Student: The target is Capsular polysaccharide assembling protein CapF C-terminal domain-containing protein, from the Microgenomates group.

Target sequence: MKPALLNPTYIRRDKRGDFFEMLNGSNWENLSYGKMKKGAVIGNHYHKKTYVFFFILSGSATVVTLNVKTSAGDSFTLSDNEGIWFEPYVTHAVVFKKESMFLMGKSIAYDKDNPDTYEYMVVEGK

Starting nanobody, numbered sequentially: QVQLQESGGGLVQPGGSLRLSCIASGRTLDTYTVGWFRQVPGKERTFVSGIFFDDGIAYYVNSVKGRFTISRDRAKNTVYLQMNSLKPEDTAVYYCAAFDLSTKKRYWGQGTQVTVSS

Tutor: All structures and binding outcomes here are computed, not measured.

Student: What do the binder edits Thr33Ile and Asp54Leu do?

Tutor: Thr33, in CDR1, grazes target Thr62 and Thr77, while Asp54, in CDR2, forms a salt bridge with target Lys97. The variant ranks far worse than the starting design, our reference. It has no reliable pose, perhaps because leucine cannot pair with lysine's charge, though either edit could be responsible.

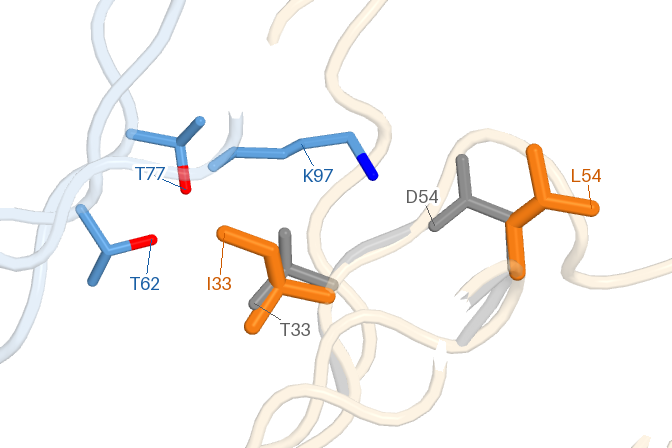
Thr33Ile and Asp54Leu overlaid on the reference pose, with old side chains gray, new ones orange, and target Thr62, Thr77 and Lys97 blue. Only one of the repeated predictions is pictured each time, with dashes for its possible hydrogen bonds; the text goes by what most predictions agree on, which may be fewer bonds.

Student: What about Phe52Tyr?

Tutor: Phe52, in CDR2, rests against target Thr62, Val95, Phe96 and Lys97. Predicted binding is essentially unchanged. Tyrosine hydrogen-bonds to Thr62 and to the backbone of Thr62 and Val95, but loses packing on Val95 and Phe96, so the effects may cancel.

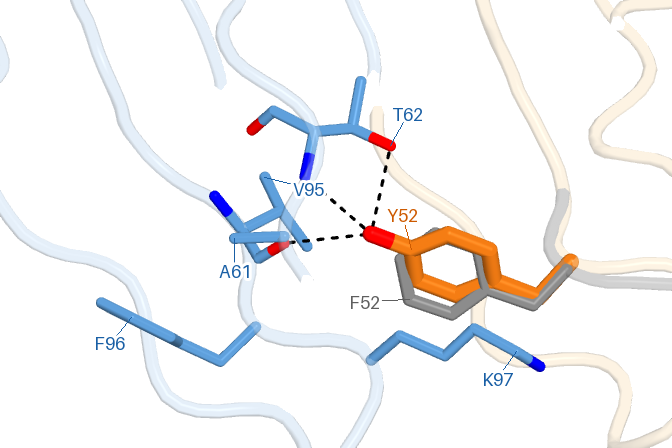
Phe52Tyr beside target Thr62, Val95, Phe96 and Lys97.

Student: And Tyr59Gln?

Tutor: Tyr59, also in CDR2, hydrogen-bonds to target Thr62 and packs against it, Val64, Val95 and Val123. The edit is predicted to weaken binding greatly. No convincing complex emerges, and polar glutamine probably suits that valine-rich patch poorly.

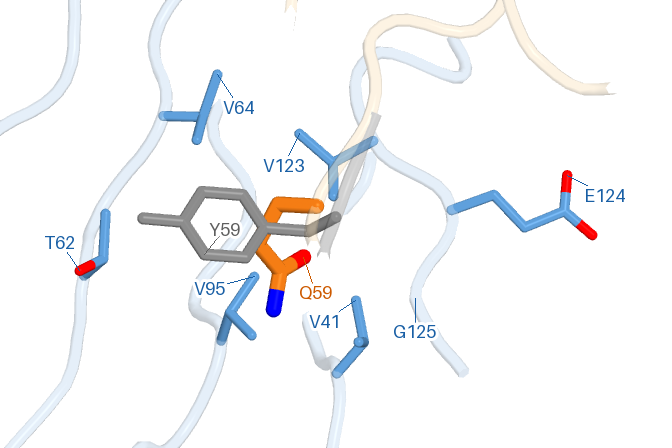
Tyr59Gln overlaid on the reference pose near target Thr62, Val64, Val95 and Val123.

Student: How about Ile57Thr with Tyr59Lys?

Tutor: Ile57, in CDR2, leans on target Lys38, and Tyr59 covers the valines. This variant is a much poorer predicted binder. Its placement is uncertain; a charge against nonpolar surface could be costly, but the edits aren't separated.

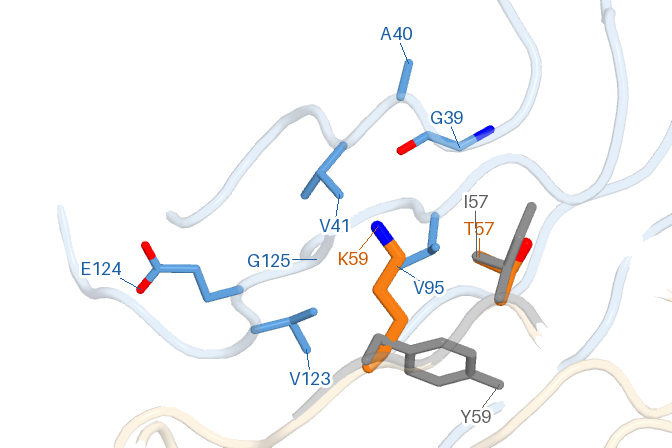
Ile57Thr and Tyr59Lys overlaid on the reference pose near target Val41, Val95 and Val123.

Student: What happens with Tyr59Met?

Tutor: It replaces the same ring on target Thr62 and the valines. Predicted binding is sharply reduced. With no dependable pose, I can only infer that hydrophobicity is insufficient and that shape or flexibility matters too.

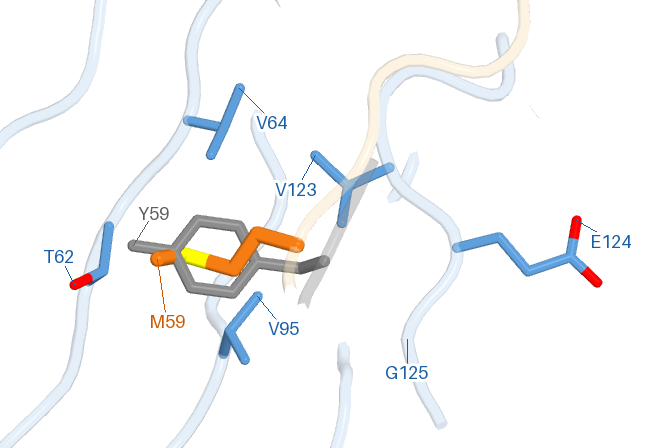
Tyr59Met overlaid on the reference pose near target Thr62, Val64 and Val95.

Student: And Asp55Trp?

Tutor: Asp55, in CDR2, lies against target Lys38 and forms a salt bridge with it. By the model, the variant is far less likely to bind. It finds no clear pose, plausibly because a bulky neutral ring replaces the lysine's charge partner.

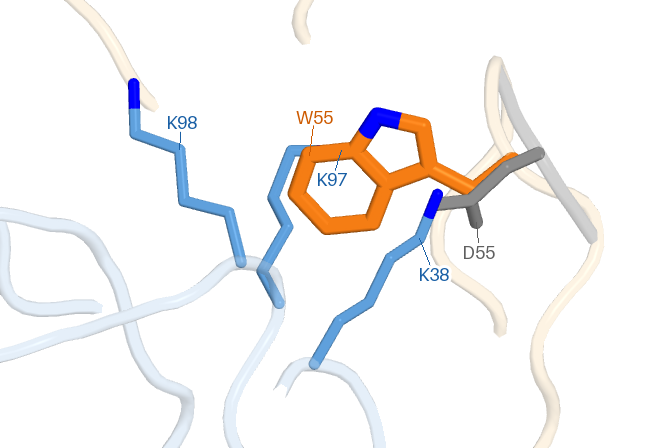
Asp55Trp overlaid on the reference pose near target Lys38, Lys97 and Lys98.

Student: What of Leu101Ile with Lys104Thr?

Tutor: Both are in CDR3. Leu101 touches target Thr77 and Lys97, while Lys104 hydrogen-bonds to target Ser79 and pairs with Glu82. The variant ranks far worse, without a trustworthy pose. Threonine is short and uncharged, so losing the Glu82 salt bridge is one possible cause.

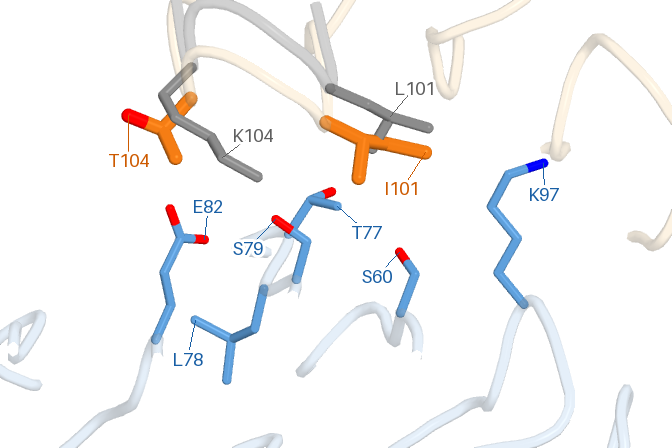
Leu101Ile and Lys104Thr overlaid on the reference pose near target Thr77, Ser79 and Glu82.

Student: What does Phe52Tyr do alongside Phe99Leu?

Tutor: Phe52 sits on target Thr62 and Val95 through Lys97, and Phe99, in CDR3, on target Thr77. Predicted binding is greatly improved, and this becomes the reference. Tyr52 makes the hydrogen bonds seen earlier, and Leu99 reaches Phe76 as well as Thr77. Binder Asp55 gains a salt bridge to Lys97, and binder Lys104 now packs against Thr77. Since Phe52Tyr alone changed little, the smaller leucine probably improves the fit, on its own or in concert with tyrosine.

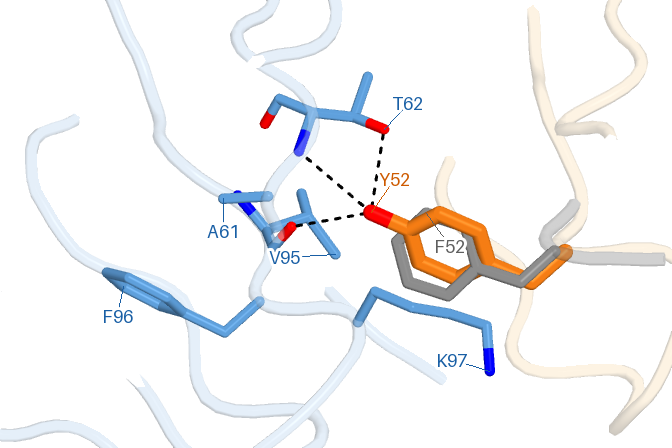
Phe52Tyr with target Thr62, Val95, Phe96 and Lys97.

Student: How do Asp55Thr and Arg106Tyr fare?

Tutor: Asp55 now pairs with target Lys38 and Lys97. Arg106, in CDR3, pairs with target Asp74 and hydrogen-bonds to the Ser75 backbone. The edits are predicted to weaken binding severely. No firm pose remains, and both remove complementary charges, so either could be the cause.

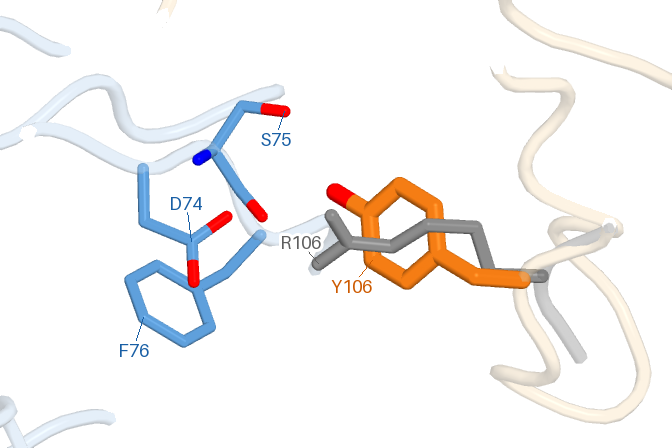
Arg106Tyr overlaid on the reference pose near target Asp74, Ser75 and Phe76.

Student: And Asp55Glu with Tyr59Gly?

Tutor: Asp55 bridges those target lysines, and Tyr59 lies on target Thr62, Val64 and Val95. This is a far poorer predicted binder, with no settled pose. Glycine presumably leaves the patch uncovered, although glutamate's extra length might also hurt.

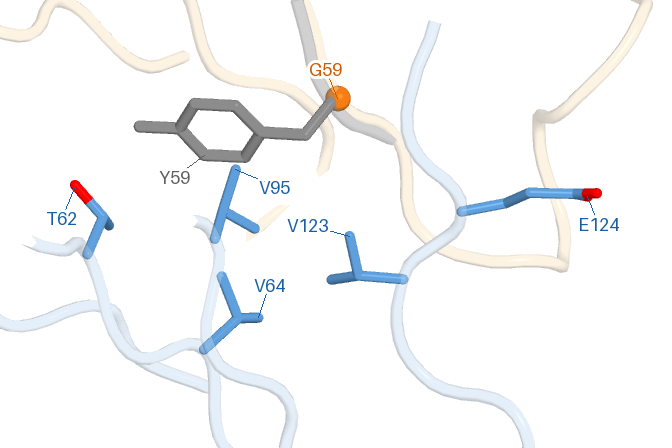
Tyr59Gly overlaid on the reference pose near target Thr62, Val64 and Val95.

Student: What about Tyr59Leu?

Tutor: Again the outgoing ring contacts target Thr62, Val64 and Val95. The variant ranks better and becomes the reference. Leu59 packs only against Thr62, and binder Lys104 gains a hydrogen bond to the target's Thr77 backbone. However, Tyr52 loses its bonds to the target backbone, and Asp55 lets go of Lys38. The contacts don't readily explain the gain; perhaps a compact, branched side chain seats the binder better.

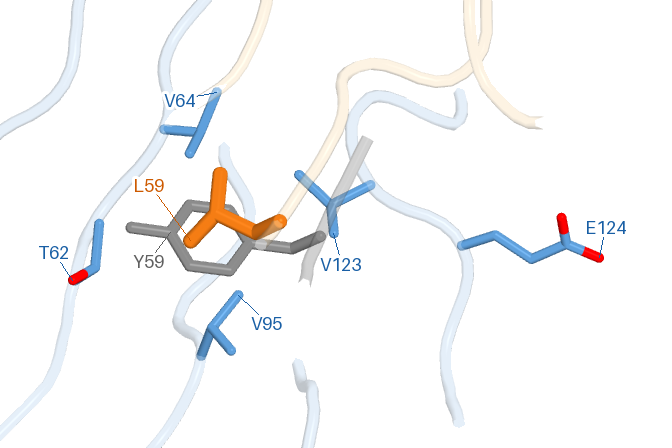
Tyr59Leu beside target Thr62, Val64 and Val95.

Student: What follows from Tyr52Glu with Leu59Val?

Tutor: Tyr52 hydrogen-bonds to target Thr62 and rests on Lys97, while Leu59 touches Thr62. Predicted binding is greatly reduced. Glu52 forms a salt bridge with Lys97, but binder Asp55 loses its own, and Val59 touches Val123 instead of Thr62. The variant seems to swap one charge pair for another while neither position holds Thr62.

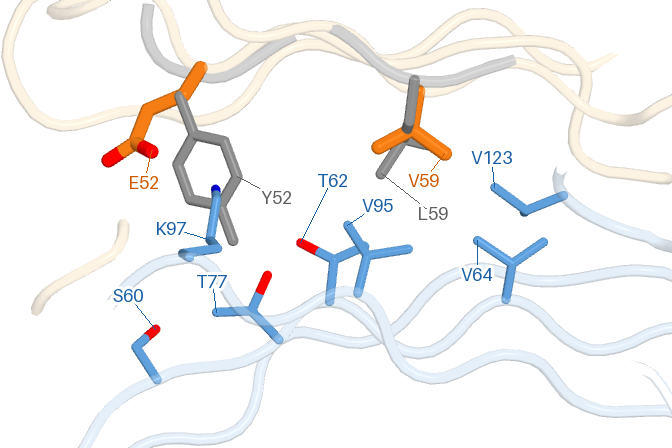
Tyr52Glu and Leu59Val among target Thr62, Lys97 and Val123.

Student: And Tyr52Ile with Arg106Lys?

Tutor: Tyr52 engages target Thr62 and Lys97, and Arg106 holds target Asp74 and the Ser75 backbone. The model finds this variant much less likely to bind and cannot place it reliably. Isoleucine lacks the ring and hydroxyl, while lysine keeps the charge but not arginine's hydrogen-bonding geometry. Either might matter.

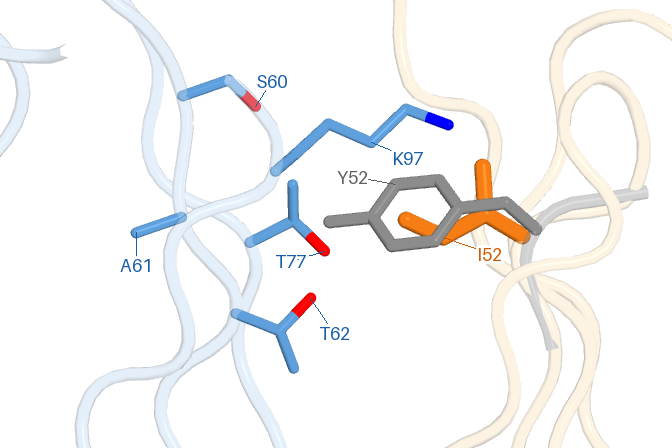
Tyr52Ile overlaid on the reference pose near target Thr62, Thr77 and Lys97.

Student: How about Ile57Tyr with Leu101His?

Tutor: Ile57 only brushes target Lys38 and Lys97, and Leu101 rests on target Thr77. The variant ranks worse. Tyr57 reaches Val95 and His101 still touches Thr77, so the contacts offer no clear reason.

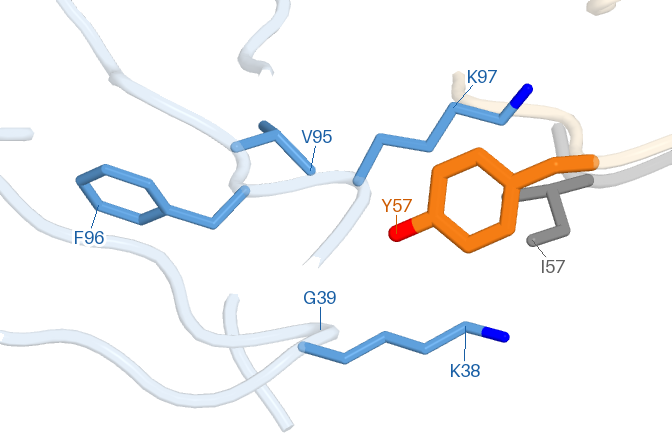
Ile57Tyr near target Lys38, Val95 and Lys97.

Student: What do Leu59Ile and Leu101Ile do?

Tutor: The leucines touch target Thr62 and Thr77, respectively. The pair is predicted to strengthen binding and becomes the reference. Ile59 keeps Thr62 and adds Val95 and Val123, while Ile101 just skims Thr77 and Ser79. Better coverage of the valines is a plausible reason, though neither edit is isolated. Leu101Ile being tolerated here also points toward Lys104Thr as the earlier problem.

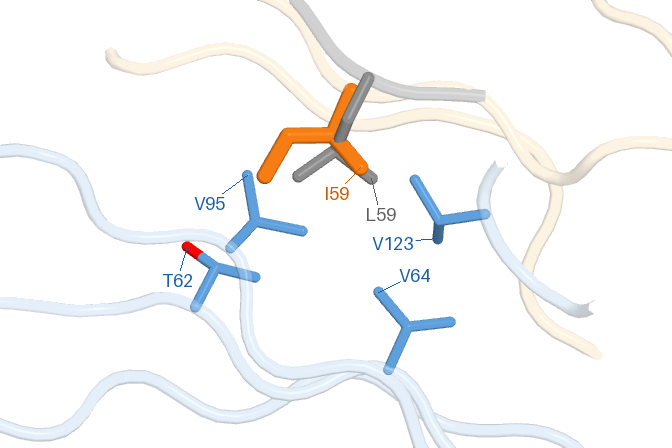
Leu59Ile beside target Thr62, Val95 and Val123.

Student: And Ile57Leu with Ile101Val?

Tutor: Ile57 lightly touches target Lys38 and Lys97, as Ile101 does target Thr77 and Ser79. Predicted binding stays about the same, so the reference stands. Leu57 packs against Lys97, and Val101 packs against Thr77 and hydrogen-bonds to it through its own backbone. These positions seem to tolerate similar aliphatic residues.

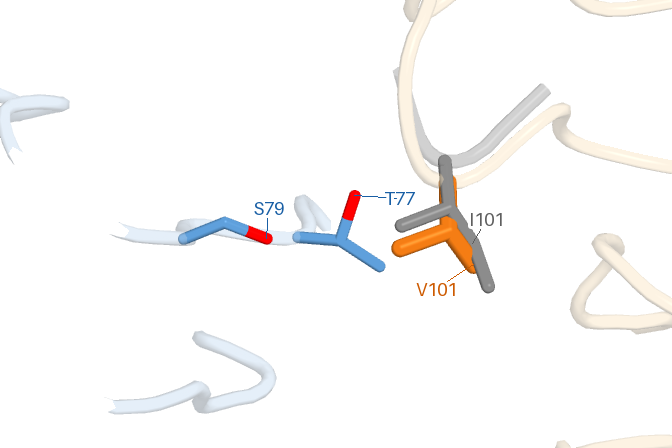
Ile101Val beside target Thr77 and Ser79.

Student: Which design is best overall?

Tutor: The one carrying Phe52Tyr, Tyr59Ile, Phe99Leu and Leu101Ile. It ranks far better than the start and has a confidently predicted interface.

Its sequence is: QVQLQESGGGLVQPGGSLRLSCIASGRTLDTYTVGWFRQVPGKERTFVSGIYFDDGIAIYVNSVKGRFTISRDRAKNTVYLQMNSLKPEDTAVYYCAALDISTKKRYWGQGTQVTVSS

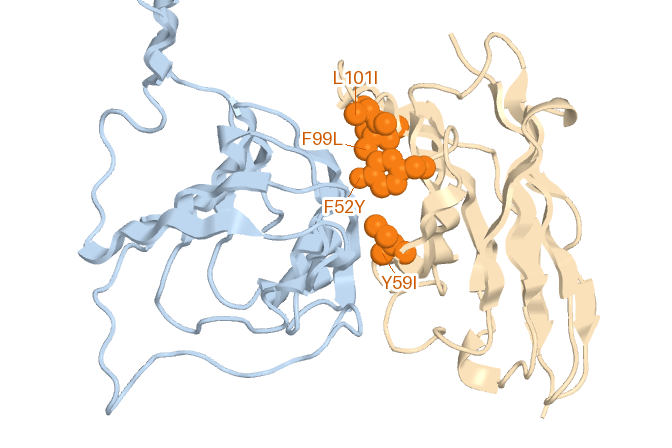
The final complex, with the target pale blue, the binder pale orange and changed side chains as orange spheres.

Student: What does this target want from a binder?

Tutor: The predictions favor isoleucine or leucine at binder position 59, by target Thr62 and the valines, and Tyr52 together with Leu99, which packs against target Phe76 and Thr77. They favor keeping complementary charges: Asp54 and Asp55 for target Lys97, Lys104 for Glu82, and Arg106 for Asp74. Most of that evidence comes from paired edits. Aliphatic residues appear to suit positions 57 and 101.

The unedited framework also contributes in the model. Binder Phe37 and Phe47 pack against target Asp74, binder Arg45 through Phe47 hydrogen-bond to the target's Gly73 backbone, and binder Asn62 bonds to target Val122.

The predictions argue against glutamine or methionine at 59 and tryptophan at 55. Less directly, they discourage lysine or glycine at 59, losing the ring at 52, and removing the paired charges.